# Side-chain swaps in a minibinder for a MarR-type protein

The target, an HTH MarR-type domain-containing protein from Amycolatopsis, or possibly one domain of it: MPQEEQDAFDRDPLWTQIGQVIWLLRQTEQNHLPPLRTIEVASAMRIHQTRASELLNDLERLRRVKATKKGRQVTWSLGPEEL

The starting design, an 84-residue minibinder: PPLPSERERRELKRLLDEIFEVVERIRKAAPGDERVQREAFLLKAEGGIQFRAAMHGRASAEDVRRILKRILRELKRILEAALQ

Modelled complex:
């Protein structure tokens, strides 16, 4: 296992929903993609949009993700605690 | 779910490798198409998440195999559209 993946597993393993969100948002930044909408996070994780929203809001309260308003929609990126 | 057998691990790894290969082909076939690149990325991410879940006993190998095959079919459809 690459060292970077092992370090991520030590904090939030990819089989946990928190780990999946953080990994997914880090991948979007590393691949120079625009921040994801809630429905896109839900699609990649194969969970309902309501659960994705709940999870993202919880992580935002912890400053681990950041919500940015883009028109009528909210997009998500890594928060200060992950930088 | 039980951990995947050696045969199941090899099969899932083969499927994931092919997913990564098709995504790279899509990247090359439609380099300026942000919508297509984003869709391919999300499908690849879904596959990676499911593969790791199976390897750690959090999802059954059979369920993940079906999911990876669906992802691969969708990516191939995207690639075919991008080539023509």
């Amino acid at each position: 296992m690459p060292q970077e993946e092992q370090d991520a597993f030590d904090r939030d393993p990819l089989w946990t929903q928190i780990g999946q969100v953080i990994w997914l948002l880090r991948q979007t930044e590393q691949n120079h993609l625009p921040p994801l909408r809630t429905i896109e996070v839900a699609s990649a994780m194969r969970i309902h949009q309501t659960r994705a929203s709940e999870l993202l809001n919880d992580l935002e309260r912890l400053r681990r993700v950041k919500a940015t308003k883009k028109g009528r929609q909210v997009t998500w990126s890594l928060g200060p605690e992950e930088l | 779910p039980p951990l995947p057998s050696e045969r199941e691990r090899r099969e899932l790894k083969r499927l994931l490798d092919e997913i990564f290969e098709v995504v790279e082909r899509i990247r090359k076939a439609a380099p300026g198409d942000e919508r297509v690149q984003r869709e391919a990325f999300l499908l690849k991410a879904e596959g990676g998440i499911q593969f790791r879940a199976a390897m750690h006993g959090r999802a059954s190998a059979e369920d993940v195999r079906r999911i990876l095959k669906r992802i691969l079919r969708e990516l191939k459809r995207i690639l075919e559209a991008a080539l023509q």

The site on the target combined helical residues, including Trp15, Trp23, Leu24, Glu40 and Ala44, with loop residues, notably Leu33 to Arg37 and Arg46. The binder met it mainly through its second helix, with further contacts from the following loop and third helix.

Nothing was tested at the bench: the structures and all effects on binding were a model's predictions. Each step made one swap in the working design, the best binder so far, and was compared with it.

## Step 1: Position 56

Glutamate was put in place of the binder's His56, a second-helix residue that lay against target Trp15. The swap was predicted to impair binding severely and was dropped. The model could not place the variant reliably, perhaps because a carboxylate is a poor substitute for a ring beside tryptophan.

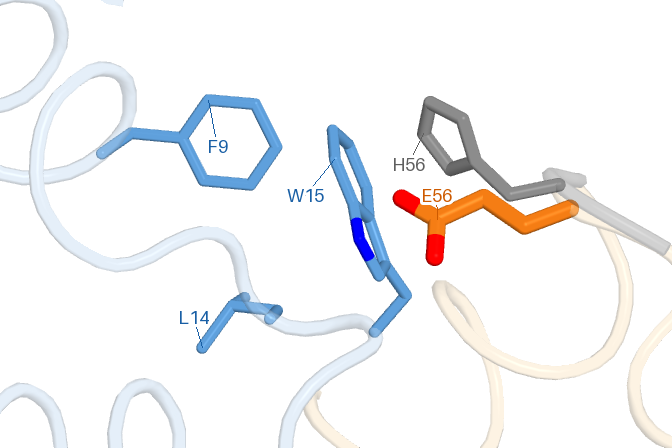
Glutamate in place of His56, with the old side chain gray, the new one orange, and target Phe9, Leu14 and Trp15 blue. Only one of the repeated predictions is pictured each time, with dashes for its possible hydrogen bonds; the description keeps to bonds found in a majority of the models.

## Step 2: Position 41

Methionine went in place of Phe41, which nestled among target Leu24, Gln27, Thr28 and Leu33 from the second helix. The variant was a far poorer predicted binder, and its position on the target was uncertain. Methionine is also hydrophobic, but its flexible chain probably filled this patch less well than a flat ring.

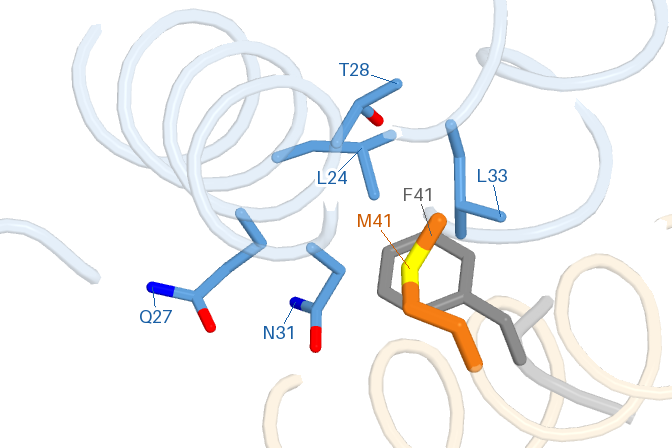
Methionine in place of Phe41, near target Leu24, Gln27, Thr28 and Leu33.

## Step 3: Position 45

The binder's Ala45, also in the second helix, touched target Trp23. With leucine in its place, the design was much less likely to bind, by the model. No dependable complex emerged, which suggested too little room for a branched side chain.

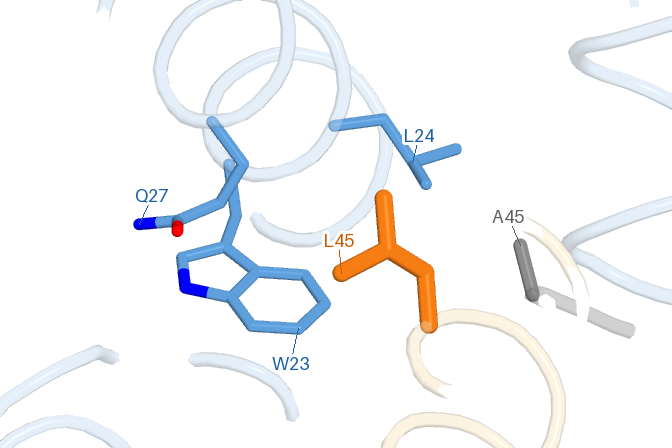
Leucine in place of Ala45, near target Trp23, Leu24 and Gln27.

## Step 4: Position 38

Tyrosine was tried in place of Arg38. From the second helix, this arginine hydrogen-bonded to the backbone of target Pro34 and Pro35 and lay against target Glu40 in a salt bridge. Predicted binding was greatly impaired, and the binder's placement became doubtful. Tyrosine lacks the charge and multiple hydrogen-bond donors that presumably held this loop.

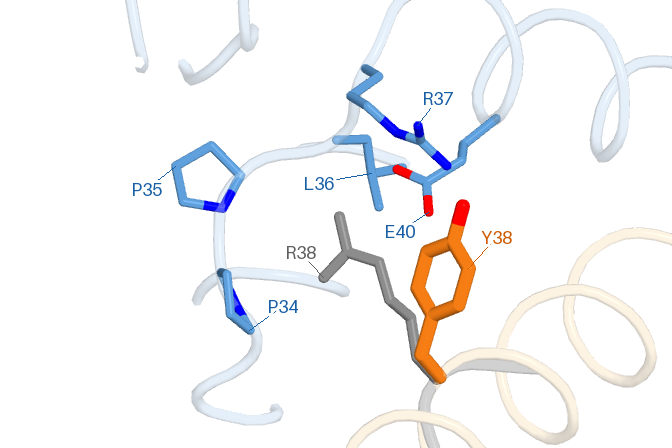
Tyrosine in place of Arg38, laid onto the earlier design's pose beside target Pro34, Pro35 and Glu40.

## Step 5: Position 46

Aspartate was put in place of the binder's Glu46, a second-helix residue that touched target Ala44 and formed a salt bridge with target Arg46. The result was a much poorer predicted binder with no settled orientation. The shorter chain may have held its negative charge awkwardly close to the target's backbone oxygens.

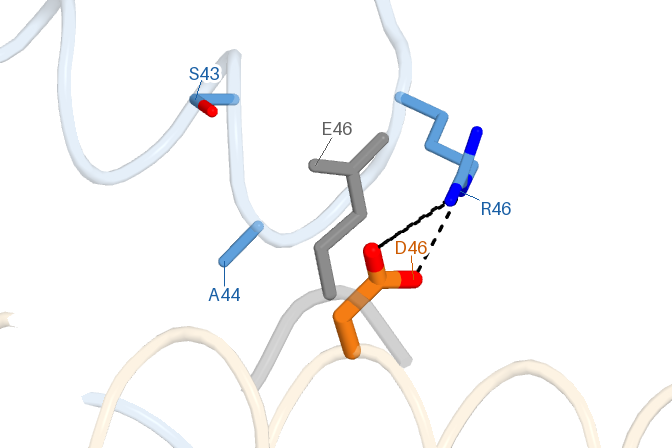
Aspartate in place of Glu46, near target Ser43, Ala44 and Arg46.

## Step 6: Position 50

One helical turn further on, Gln50 rested against target Arg46. Arginine in its place was predicted to impair binding sharply. The model gave no trustworthy arrangement, and repulsion between the two arginines was a plausible cause.

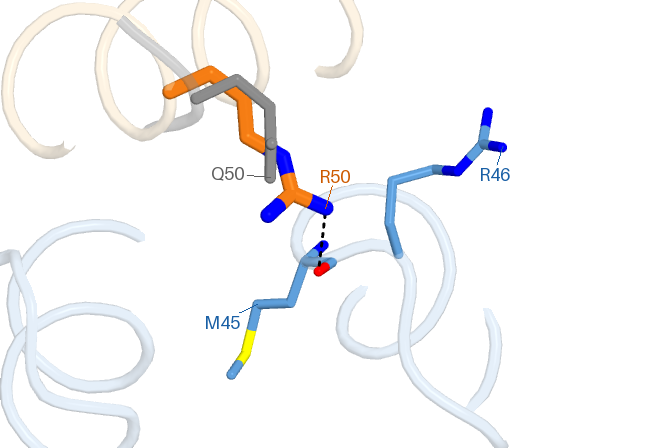
Arginine in place of Gln50, near target Met45 and Arg46.

## Step 7: Position 56

Glutamine went in place of His56, the neighbor of target Trp15. By the model, this variant was far less likely to bind, and it could not be positioned with confidence. Since neutral glutamine fared badly as glutamate had, the loss of the ring seemed a better explanation than charge.

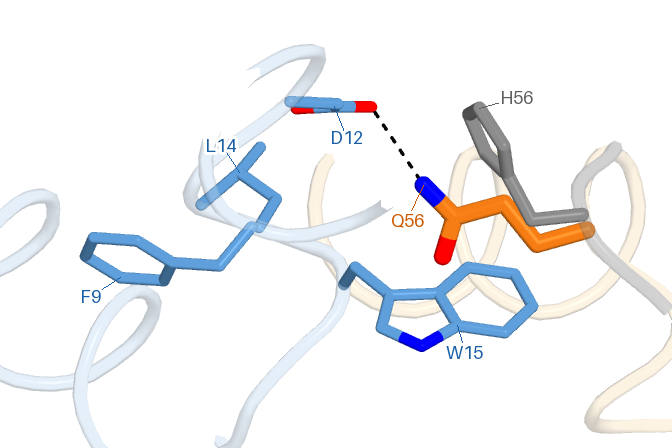
Glutamine in place of His56, near target Phe9, Asp12, Leu14 and Trp15.

## Step 8: Position 67

Aspartate was tried in place of Ile67, which leaned on target Arg46 from the third helix. The swap was predicted to impair binding, although Asp67 formed a salt bridge with that arginine. Elsewhere, the binder's Glu34, Ile49 and Arg52 gained contacts with target Pro34, Met45 and Asp12, respectively, while Arg38 lost its close packing with target Glu40. The new charge pair apparently did not repay the loss of isoleucine's nonpolar surface.

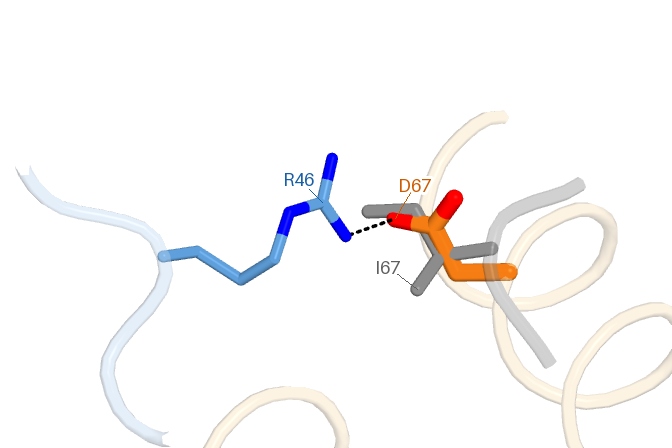
Aspartate in place of Ile67, beside target Arg46.

## Step 9: Position 50

Glutamate was put in place of Gln50, again next to target Arg46. This made a far poorer predicted binder, with no reliable placement. Opposite charges might have been expected to attract, and no contacts were available to explain the result. With both charged swaps faring badly, the position seemed to prefer its neutral amide.

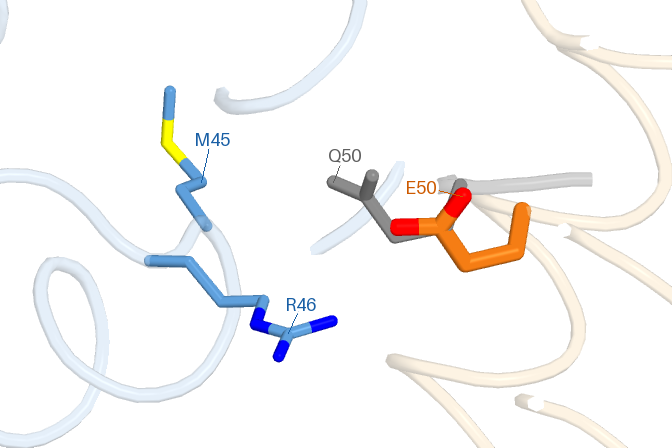
Glutamate in place of Gln50, near target Met45 and Arg46.

## Step 10: Position 46

Tryptophan went in place of the binder's Glu46, which contacted target Ala44 and Arg46. The model rated binding much less likely and left the complex unresolved. The large indole ring probably crowded the end of the target helix.

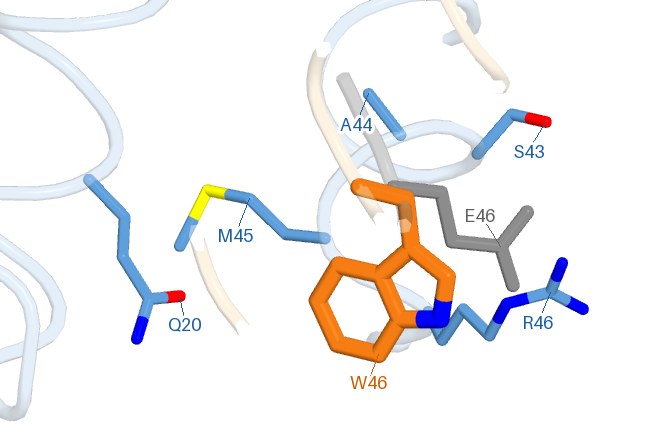
Tryptophan in place of Glu46, near target Ser43, Ala44, Met45 and Arg46.

## Step 11: Position 49

Ile49, in the second helix, fitted against target Gln20 and Trp23. Tyrosine in its place was predicted to impair binding heavily. The binder's position was uncertain, possibly because a long, rigid ring could not fit the space that isoleucine had occupied.

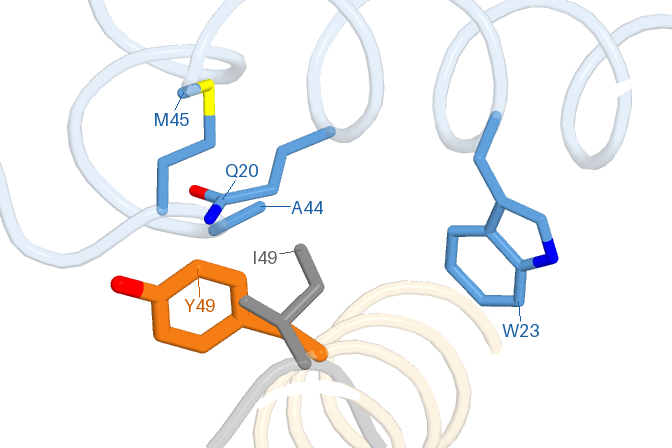
Tyrosine in place of Ile49, near target Gln20, Trp23, Ala44 and Met45.

## Step 12: Position 45

Lysine was tried in place of the binder's Ala45, beside target Trp23. The variant was a much poorer predicted binder and had no dependable fit. Like leucine, lysine was probably too large, and it also brought a charge to a largely nonpolar surface.

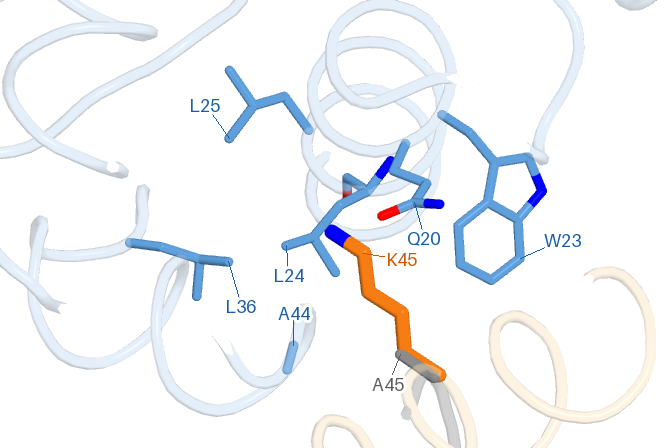
Lysine in place of Ala45, laid onto the earlier design's pose near target Trp23, Leu24 and Leu36.

## Step 13: Position 41

Tryptophan was put in place of Phe41, amid target Leu24, Gln27, Thr28 and Leu33. Binding became far less likely, by the model, which could not settle on a complex. Together with the methionine result, this suggested that the patch needed phenylalanine's size and shape, beyond hydrophobic or aromatic character alone.

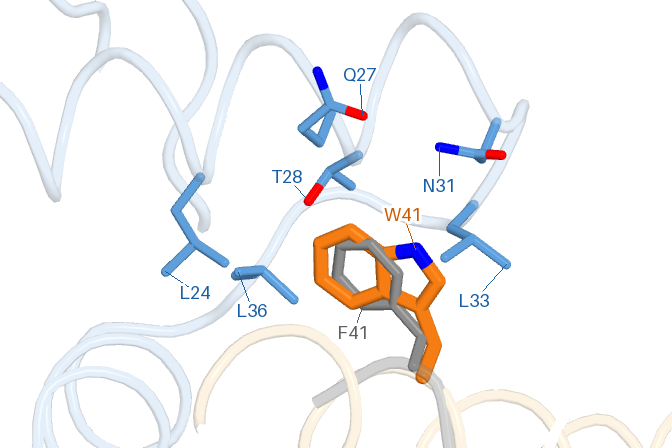
Tryptophan in place of Phe41, near target Leu24, Gln27, Thr28 and Leu33.

## Step 14: Position 67

Tyrosine went in place of Ile67, the third-helix contact with target Arg46. A large impairment of binding was predicted, and the orientation was unreliable. Aromatic rings can stack on arginine, but this one may have been too bulky for its surroundings.

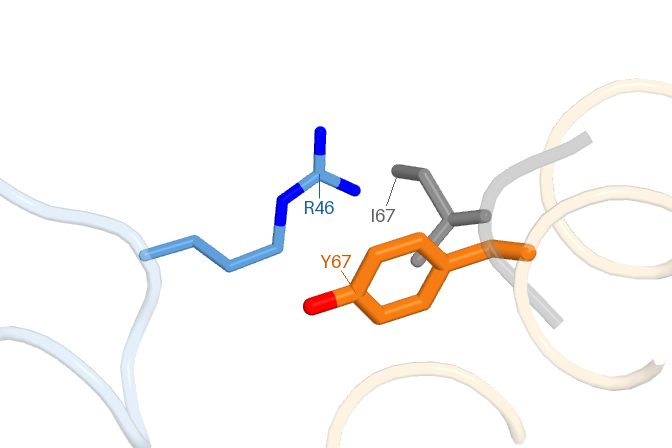
Tyrosine in place of Ile67, beside target Arg46.

## Step 15: Position 67

Alanine was tried in place of the same Ile67, next to target Arg46. The variant was a poorer predicted binder, though by less than the tyrosine version, and its placement was also doubtful. A methyl group probably offered too little surface, so the position appeared to suit a medium-sized nonpolar side chain.

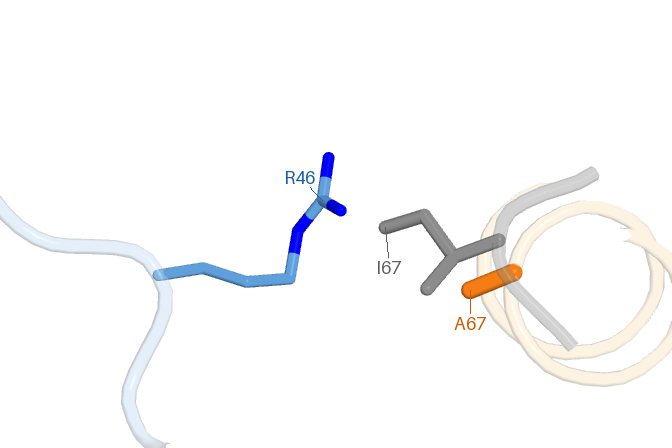
Alanine in place of Ile67, beside target Arg46.

## Step 16: Position 49

Valine was put in place of Ile49, which touched target Gln20 and Trp23. Removing one carbon made the design much less likely to bind, by the model, and no convincing complex remained. Valine may have left a gap where tyrosine had caused crowding. The working design was still the starting sequence.

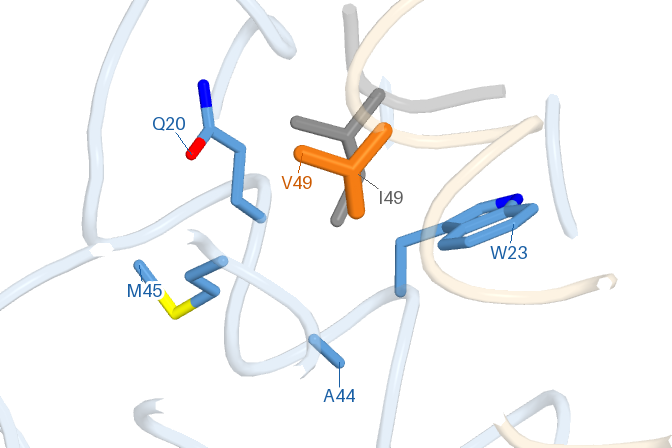
Valine in place of Ile49, near target Gln20, Trp23, Ala44 and Met45.

## Step 17: Position 46

Serine went in place of the binder's Glu46, which touched target Ala44 and paired with target Arg46. The swap was predicted to improve binding greatly, and the variant became the working design.

Ser46 gave up the salt bridge but stayed against target Ala44 and hydrogen-bonded to its backbone. Elsewhere, Phe41 gained contact with target Asn31, while Arg38 lost its close packing with target Glu40 but kept their salt bridge. A small hydrogen-bond donor probably suited this spot better than either acid or the bulky tryptophan.

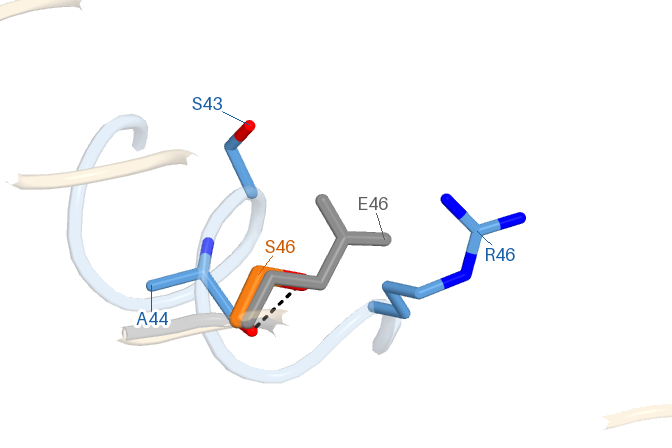
Serine in place of Glu46, near target Ser43, Ala44 and Arg46.

## Step 18: Position 48

In the design carrying Ser46, phenylalanine was put in place of Gly48, a second-helix residue with no consistent target contact. The variant was a better predicted binder, and the swap was kept.

Phe48 lay against target Leu14 and Trp23. The binder's Arg52 also gained a salt bridge with target Asp12, while His56 hydrogen-bonded to that aspartate and touched target Phe9. The ring probably covered unused hydrophobic surface, and replacing flexible glycine may also have steadied the helix.

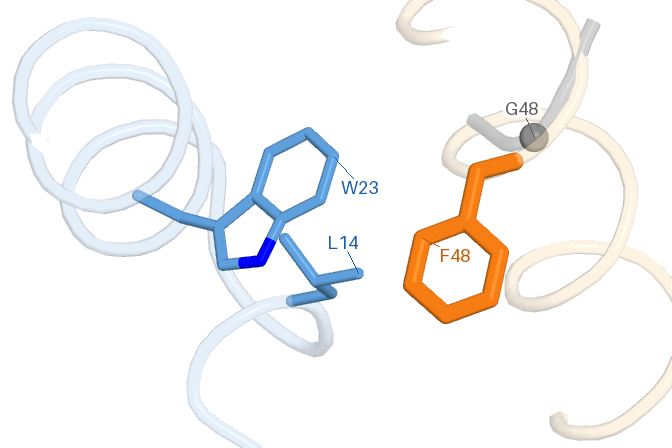
Phenylalanine in place of Gly48, beside target Leu14 and Trp23.

## The final design

The best design overall carried serine in place of Glu46 and phenylalanine in place of Gly48. It was a far better predicted binder than the start, and the model placed its interface with confidence.

Its sequence: PPLPSERERRELKRLLDEIFEVVERIRKAAPGDERVQREAFLLKASGFIQFRAAMHGRASAEDVRRILKRILRELKRILEAALQ

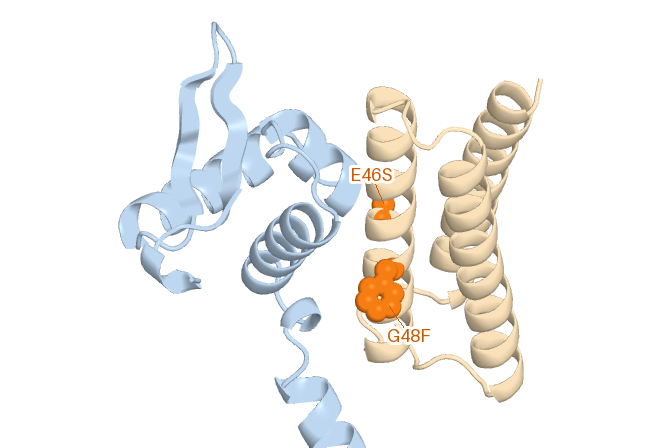
The whole final complex, with the target pale blue, the binder pale orange, and the changed side chains, Ser46 and Phe48, as orange spheres.

## What this target wants from a binder

The predictions favored a closely fitted nonpolar center on the binder's second helix. Phe41 occupied the patch around target Leu24 and Leu33, while small Ala45, aromatic Phe48 and branched Ile49 gathered around target Trp23.

Around that center, they favored arginine at binder position 38 for the target's loop backbone and Glu40, serine at 46 for the backbone of target Ala44, and histidine at 56 for target Trp15 and Asp12. Neutral Gln50 and nonpolar Ile67 were the preferred neighbors of target Arg46. The binder's Leu42, Arg52 and Arg58 also made contacts but were never varied.

The predictions disfavored extra bulk at binder positions 41, 45, 46, 49 and 67, smaller side chains at 49 and 67, and giving up the rings at 41 and 56 or the arginine at 38. They also argued against chasing the charge of target Arg46, since acids at binder positions 46, 50 and 67 each fared worse than a neutral alternative. Added bulk was favored only at position 48, where glycine had left nearby hydrophobic surface untouched.